# Fitting a helical minibinder to a HAD family hydrolase

This site on a HAD family hydrolase from Pseudomonadota posed a mixed chemical problem: acidic side chains lay beside exposed hydrophobic ones, bordered by polar loops. A binder had to cover nonpolar surface while accommodating charges and backbone groups otherwise satisfied by water.

Target sequence: MLNVQAVIFDMDGVLIDSEPLYMEQEQRSYARYGVTLDPTELSKFVGTTQRYMWSVIKQDYALSESLEALMAQHQAQLLSRLDKEPLSAMPGVSALLTLLNNAGIPCAVASSSPRELVDIILRKTQLLTFFKTVVCGDDVTHSKPDPDIFLLAAKRLGIAPEQCLVIEDSHHGVTAAKAAAMRCVGYQNANSGQQNLSAADIRVDHHDQIKQWLCGQ

Starting binder, 63 residues: MSIFRVLLFILMWFRKKKEENGGNEAADEKAFAKVSEALDDVFEKYGYSPEEQKETKAWFRAQ

Modelled complex:
């Protein structure tokens, strides 16, 4: 082992391939009101809030529901879908977590998502019991690329940051891990878009490669 | 919406169109033209360099 005493996992794009599901649900929510966006329509919202996007859609399509009702309906449908539908962990992640547990290496989740969403996902993927602690976006003041979420996870594990390994799929996540003085695996997930993982200590496209790296293979 | 969600939507849309097109190269080129136009909005907003623009479009075309 590369003297790793704890492993901290991002959730979205690492433990579960969630972004396609989130995006599909957004499209279903729009479609409820007869709205189907093509790429050139959607790209104009880049860098804007979900609230702003719903406000423009409400205006452009003359939707009668209040903005608050539209957003609450979408969130309720996302949570309901996640609760009702089968959900699978990322390939190889259960095997990696089993290896770490057998080696006595504590694991944590550090996710920018709200606790309610994280809890449903970890239960549905049957991953919750692998983790000693779960840190959510609600637990910290500043989001990635700020290191606070990873530092809090390390603190709750009782492990010095220099002895922690972070597994991340995003540029902001890798930046946060390095700012926390942690080693970082950049997990290359095609569904996370084109991410700059160059600051990560290694880059992989399957969790089995992390097992091999930790074991010196 | 975040840049990454926009890029993911464009990717998923393009993959779906290519599946629907069934290997029709002309239809795939038409779909990519829409992808390219949508990516230009992202490049403008986030100040992508000419090389980053070229690399990003090449990546999407290969998907």
């Amino acid at each position: 082992m590369l003297n790793v005493q704890a492993v901290i996992f991002d959730m979205d794009g690492v433990l579960i391939d969630s972004e396609p599901l989130y995006m599909e649900q957004e499209q279903r929510s729009y479609a409820r009101y007869g709205v189907t966006l093509d790429p050139t329509e959607l790209s104009k919202f880049v860098g804007t809030t979900q609230r702003y996007m719903w406000s423009v859609i409400k205006q452009d399509y003359a939707l009668s529901e209040s903005l608050e009702a539209l957003m609450a309906q979408h969130q309720a449908q996302l949570l309901s879908r996640l609760d009702k539908e089968p959900l699978s962990a990322m390939p190889g992640v259960s095997a990696l977590l089993t290896l770490l547990n057998n080696a006595g290496i504590p694991c944590a989740v550090a996710s920018s998502s709200p606790r309610e969403l994280v809890d449903i996902i970890l239960r549905k993927t049957q991953l919750l019991t692998f983790f000693k602690t779960v840190v959510c976006g609600d637990d910290v003041t500043h989001s990635k690329p700020d290191p606070d979420i990873f530092l809090l996870a390390a603190k709750r594990l009782g492990i010095a940051p220099e002895q922690c390994l972070v597994i991340e799929d995003s540029h902001h996540g890798v930046t946060a891990a390095k700012a926390a003085a942690m080693r970082c695996v950049g997990y290359q997930n095609a569904n996370s878009g084109q991410q700059n993982l160059s600051a990560a200590d290694i880059r992989v496209d399957h969790h089995d490669q992390i097992k091999q790296w930790l074991c010196g293979q | 919406m975040s840049i990454f969600r926009v890029l993911l939507f464009i990717l998923m849309w393009f993959r779906k169109k290519k599946e629907e097109n069934g290997g029709n190269e002309a239809a795939d080129e038409k779909a990519f033209a829409k992808v390219s136009e949508a990516l230009d909005d992202v490049f403008e907003k986030y100040g992508y360099s000419p090389e980053e623009q070229k690399e990003t479009k090449a990546w999407f075309r290969a998907q």

All structures, and every gain, loss or lack of change described here, were computed rather than measured. Each trial was made from, and compared with, the best design so far. Residues belong to the binder unless identified as the target's.

## 1. Position 8

Isoleucine in place of Leu8 left the modelled interface about as good as before. This helix 1 position still touched target Glu19 but exchanged target Pro20 and Asn191 for Ser192, apparently an even trade. Leucine stayed.

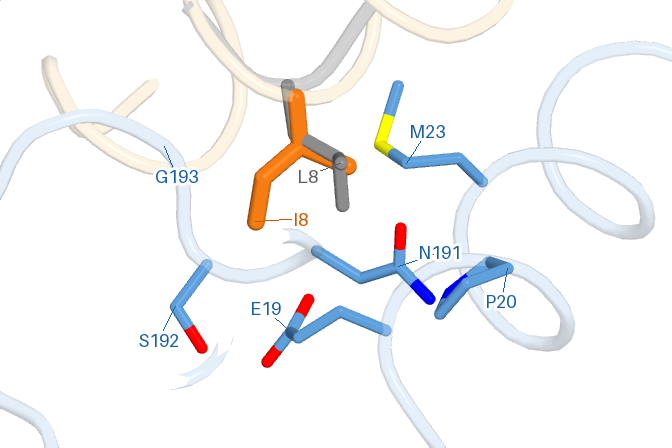
Isoleucine in place of Leu8 near target Glu19, Pro20 and Ser192, with the old side chain gray, the new one orange and target residues blue. Dashes in these pictures mark polar contacts in a single prediction; some don't hold up in repeat predictions, and the text doesn't count them.

## 2. Positions 15, 34 and 41

Valine in place of Arg15, arginine in place of Lys34 and proline in place of Asp41 made little difference to predicted binding. In helix 2, Arg34 preserved the salt bridge to target Asp38, while Pro41 gave up a hydrogen bond to target Ser43. Position 15 had no lasting contact either way. New packing by Val6 and Ile10 on target Leu42 may have offset the losses. None was kept.

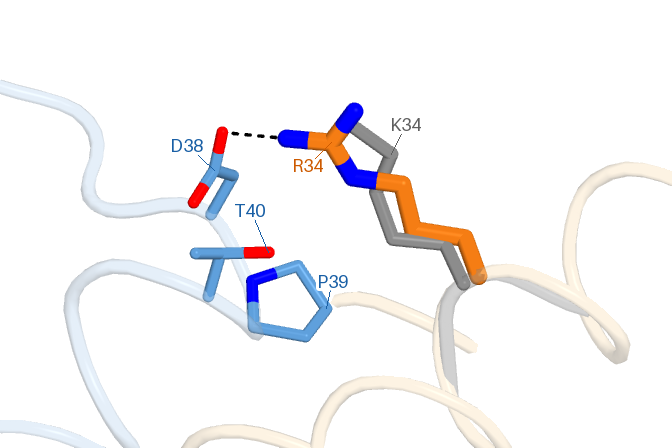
Arginine in place of Lys34 near target Asp38, Pro39 and Thr40, with the old binder overlaid on the new pose.

## 3. Positions 5 and 6

Asparagine in place of Arg5 and glutamine in place of Val6 were together predicted to diminish binding. In helix 1, Arg5 had formed salt bridges with target Glu19 and Glu26, and Val6 had rested against target Ser43 and Val46. The variant could not be placed reliably, leaving the cause open, and was dropped.

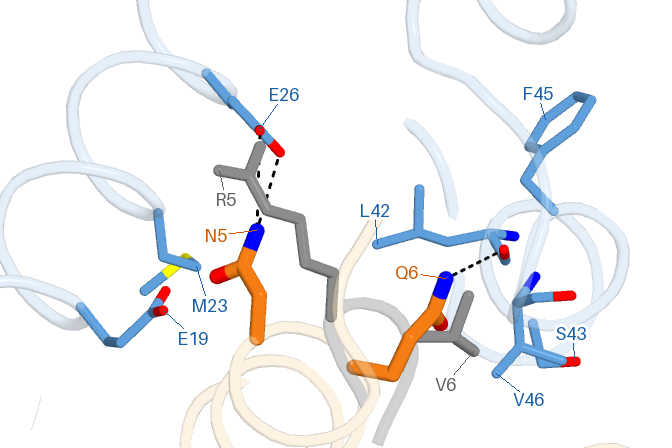
Asparagine in place of Arg5 and glutamine in place of Val6 near target Glu19, Glu26 and Val46.

## 4. Position 56

With tyrosine in place of Thr56, predicted binding held roughly steady. The helix 3 threonine had hydrogen-bonded to target Gln194, whereas tyrosine found no stable partner. That bond seemed dispensable, or was balanced by new packing elsewhere. Threonine remained.

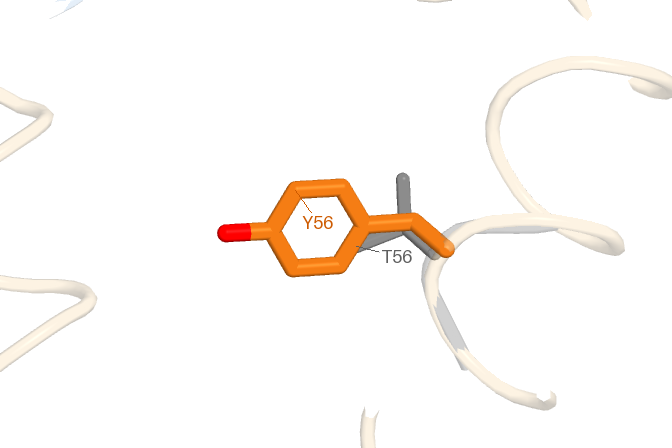
Tyrosine in place of Thr56, with the old binder overlaid on the new pose and no target residue near enough to draw.

## 5. Positions 5 and 11

Lysine in place of Arg5 and alanine in place of Leu11 were about neutral for predicted binding. Lysine kept the salt bridge to target Glu19 but not to Glu26, suggesting that pairing with both was unnecessary. Neither residue at position 11 engaged the target steadily. The starting design stood.

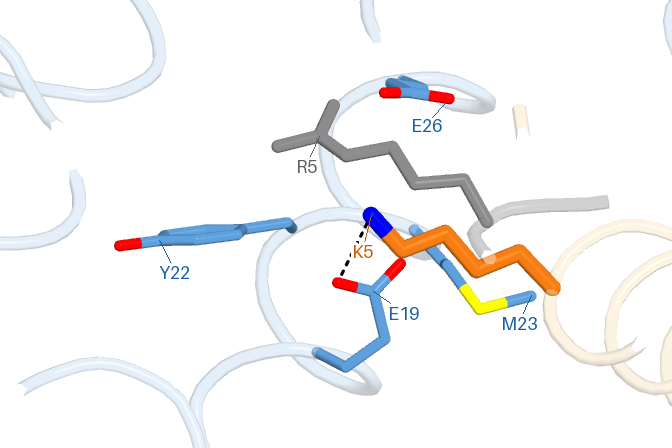
Lysine in place of Arg5 near target Glu19, Met23 and Glu26.

## 6. Position 5

Asparagine in place of Arg5, alone, was predicted to boost binding. Its neutral amide hydrogen-bonded to target Glu26, replacing the salt bridges, and contact with target Met23 persisted. Phe4 now reached target Glu19 and Asp169, and Met1 reached target Glu26, so the shorter side chain may have made room for its neighbours. This also implicated Gln6 in the result of trial 3. Asn5 was carried forward.

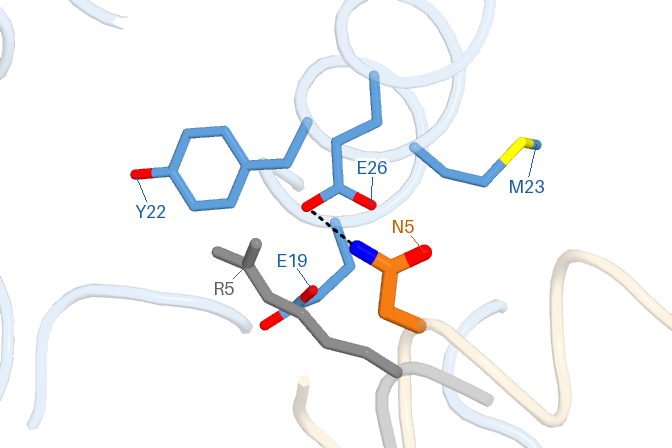
Asparagine in place of Arg5 near target Glu19, Met23 and Glu26.

## 7. Positions 5 and 9

With glutamate in place of Asn5 and tyrosine in place of Phe9, the modelled interface deteriorated. Glu5 brought a negative charge close to target Glu19 and Glu26. Tyr9 retained most of the ring's packing and added a hydrogen bond to the backbone of target Leu37. Repulsion was therefore the likelier cause, though it was not isolated. Both were discarded.

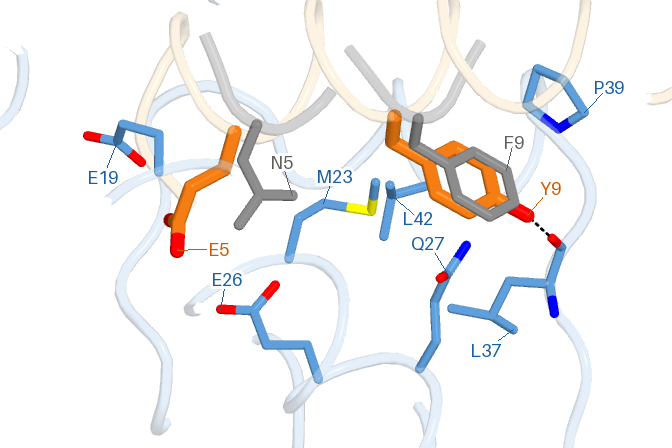
Glutamate in place of Asn5 and tyrosine in place of Phe9 near target Glu19, Glu26 and Leu37.

## 8. Positions 34 and 38

Threonine in place of Lys34 and glutamate in place of Ala38 were predicted to diminish binding greatly. Lys34 had paired with target Asp38, and Ala38 had sat against target Pro39 and Thr40. No dependable pose emerged, but removing a positive charge while adding a larger, acidic side chain plausibly hurt both charge balance and fit. Neither was retained.

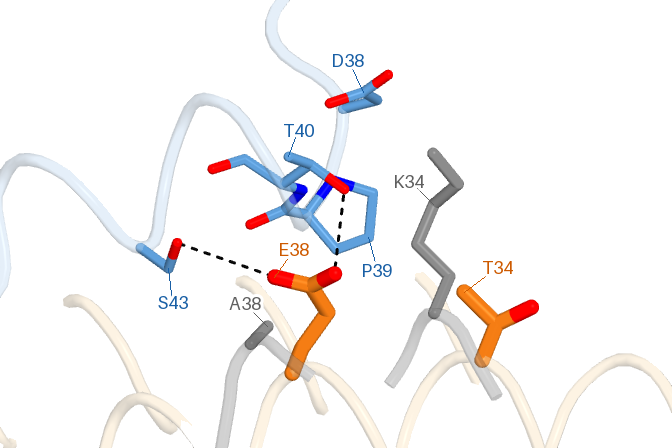
Threonine in place of Lys34 and glutamate in place of Ala38 near target Asp38, Pro39 and Thr40.

## 9. Positions 42 and 59

Tryptophan in place of Val42 and tyrosine in place of Trp59 made the modelled interface deteriorate sharply. Val42, in helix 2, had leaned on target Val46, while Trp59, in helix 3, only grazed target Gln194. A bulky indole may not have fitted valine's space, although the new arrangement was too uncertain to tell. The pair was dropped.

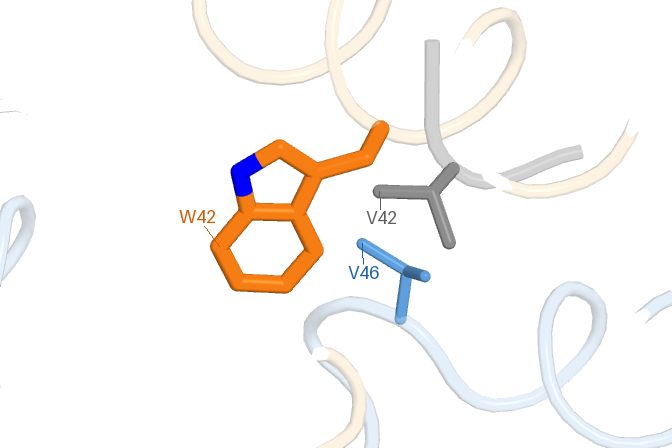
Tryptophan in place of Val42 near target Val46.

## 10. Positions 4, 5 and 38

Methionine in place of Phe4, glutamate in place of Asn5 and threonine in place of Ala38 were predicted to diminish binding severely. Phe4 had lain against target Glu19, Asp169, Ser170, Ser192 and Gln195. Loss of that ring, repulsion at position 5 or crowding at position 38 could each have contributed; without a trustworthy pose, contacts could not decide. None was adopted.

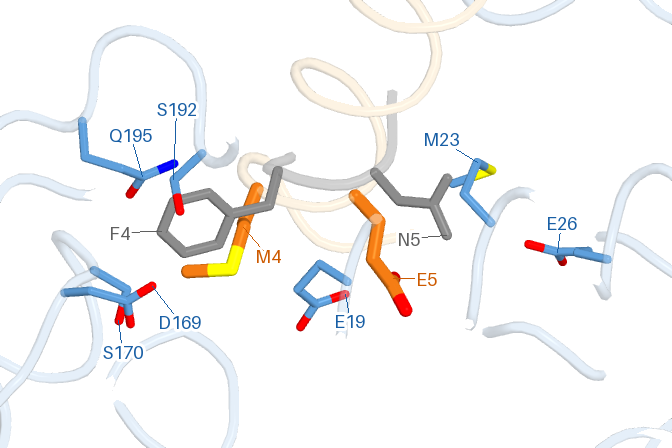
Methionine in place of Phe4 and glutamate in place of Asn5 near target Glu19, Glu26 and Asp169.

## 11. Positions 4, 5 and 8

With glutamine in place of Phe4, serine in place of Asn5 and tyrosine in place of Leu8, the modelled interface improved greatly. Gln4 kept a smaller footprint on target Glu19 and Ser192. Position 5 switched from target Glu26 to Glu19, hydrogen-bonding through both backbone and side chain. Tyr8 kept leucine's contacts with target Pro20 and Met23 and added Glu19 and Asn191. Neutral polar groups may have suited this acidic patch, but no single substitution could be credited. All three were carried forward.

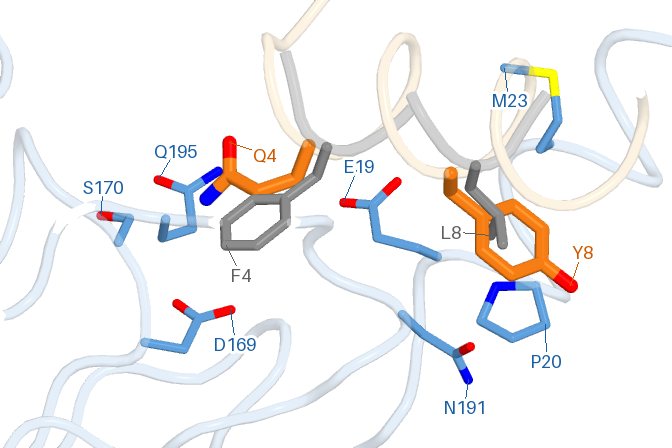
Glutamine in place of Phe4 and tyrosine in place of Leu8 near target Glu19, Pro20, Met23 and Asn191.

## 12. Positions 2, 38 and 41

Valine in place of Ser2, leucine in place of Ala38 and glycine in place of Asp41 were predicted to diminish binding steeply. Ser2, in the opening loop, had hardly met the target, and Asp41 had hydrogen-bonded to target Ser43. The variant's placement was uncertain. Leucine may have crowded target Pro39 and Thr40, and glycine may have loosened helix 2. The set was discarded.

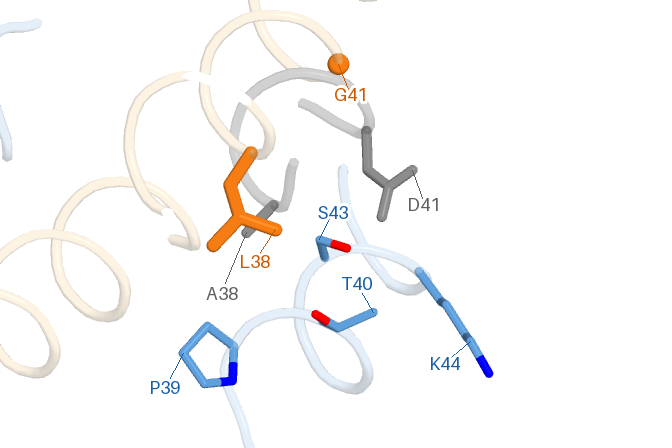
Leucine in place of Ala38 and glycine in place of Asp41 near target Pro39, Thr40 and Ser43.

## 13. Positions 5, 46 and 60

Given threonine in place of Ser5, asparagine in place of Tyr46 and glutamine in place of Phe60, the modelled interface deteriorated greatly. The binder shifted, and Thr5 kept the side-chain hydrogen bond to target Glu19 but lost the backbone one. Tyr46, in helix 2, had covered target Val46, Gly47 and His172; asparagine merely brushed that valine. Position 60 had no steady target contact, so any effect there was probably indirect. None was kept.

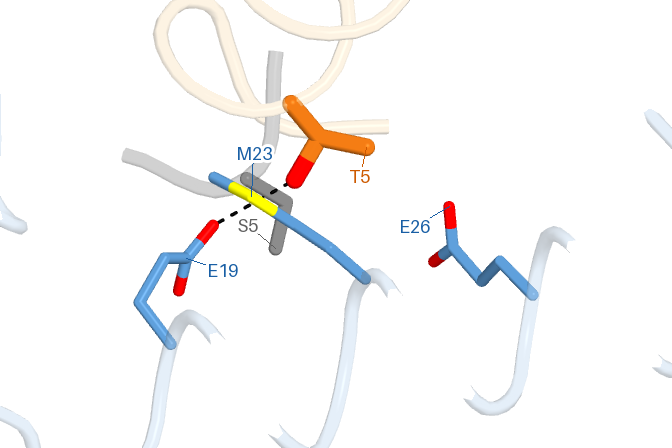
Threonine in place of Ser5 near target Glu19, Met23 and Glu26.

## 14. Positions 1, 13 and 59

Histidine in place of Met1, phenylalanine in place of Trp13 and glutamine in place of Trp59 were predicted to diminish binding heavily. Met1 had nestled among target Met23, Glu26, Leu42 and Phe45, with backbone hydrogen bonds to target Gly47 and Thr48. Trp13 had touched target Pro39, and Trp59 by now lay along target Ala190, Gly193 and Gln194. Lost hydrophobic packing was a plausible cause, but no reliable pose confirmed it. All were dropped.

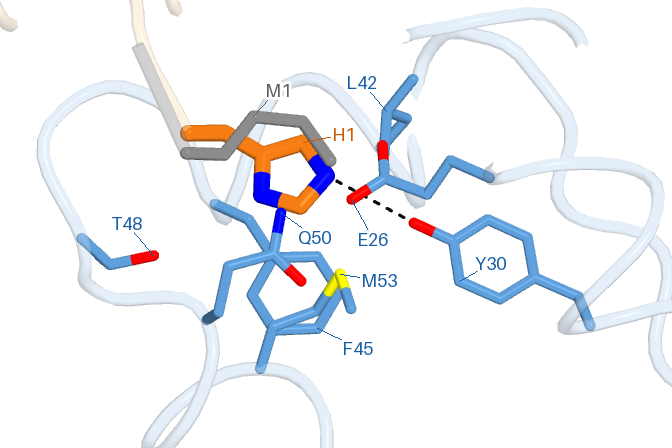
Histidine in place of Met1 near target Glu26, Leu42 and Phe45.

## 15. Positions 7 and 41

Phenylalanine in place of Leu7 and isoleucine in place of Asp41 were predicted to boost binding. Phe7 touched target Gly193, as leucine had. Ile41 traded the hydrogen bond to target Ser43 for packing across target Thr40, Ser43 and Lys44, while Lys45 and Tyr46 gained hydrogen bonds to the target's backbone. Helix 2 may have seated better, although the substitutions were not separated. Both were kept.

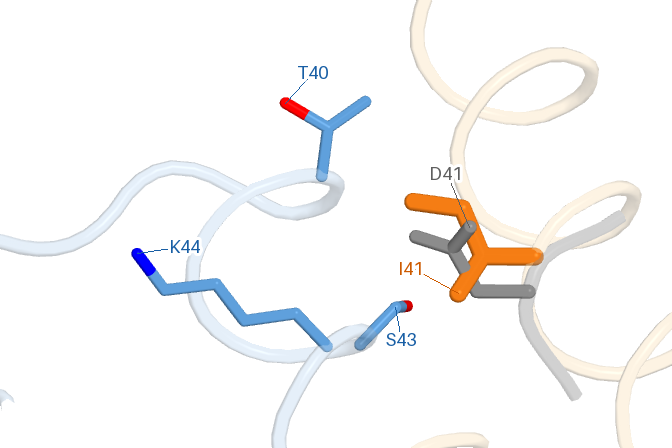
Isoleucine in place of Asp41 near target Thr40, Ser43 and Lys44.

## What the predictions favored

The best design overall combined Gln4, Ser5, Phe7, Tyr8 and Ile41. Its interface was confidently modelled and greatly improved over the start.

Final sequence: MSIQSVFYFILMWFRKKKEENGGNEAADEKAFAKVSEALDIVFEKYGYSPEEQKETKAWFRAQ

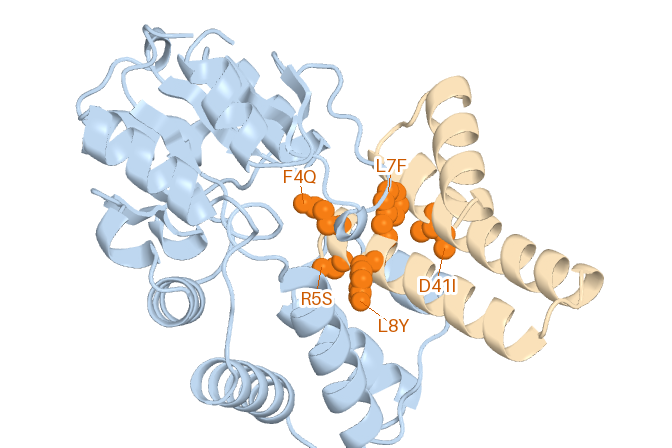
The final complex, with the target pale blue, the binder pale orange and side chains differing from the start as orange spheres.

Near target Glu19 and Glu26, the predictions favored a small, neutral hydrogen-bond donor at position 5, accompanied by polar Gln4 and aromatic Tyr8. Hydrophobic Met1, Val6, Phe9 and Trp13 covered the surface around target Met23, Pro39, Leu42 and Val46, while aromatic Phe7 and Trp59 met target Gly193. Along helix 2, they favored a positive charge at 34, a tiny side chain at 38, branched hydrophobic residues at 41 and 42, and an aromatic ring at 46.

The changes to avoid, all inferred from combined substitutions, were an acid at position 5, glutamine at 6, extra bulk at 38 or 42, and polar replacements that sacrificed the packing of Met1, Tyr46 or Trp59.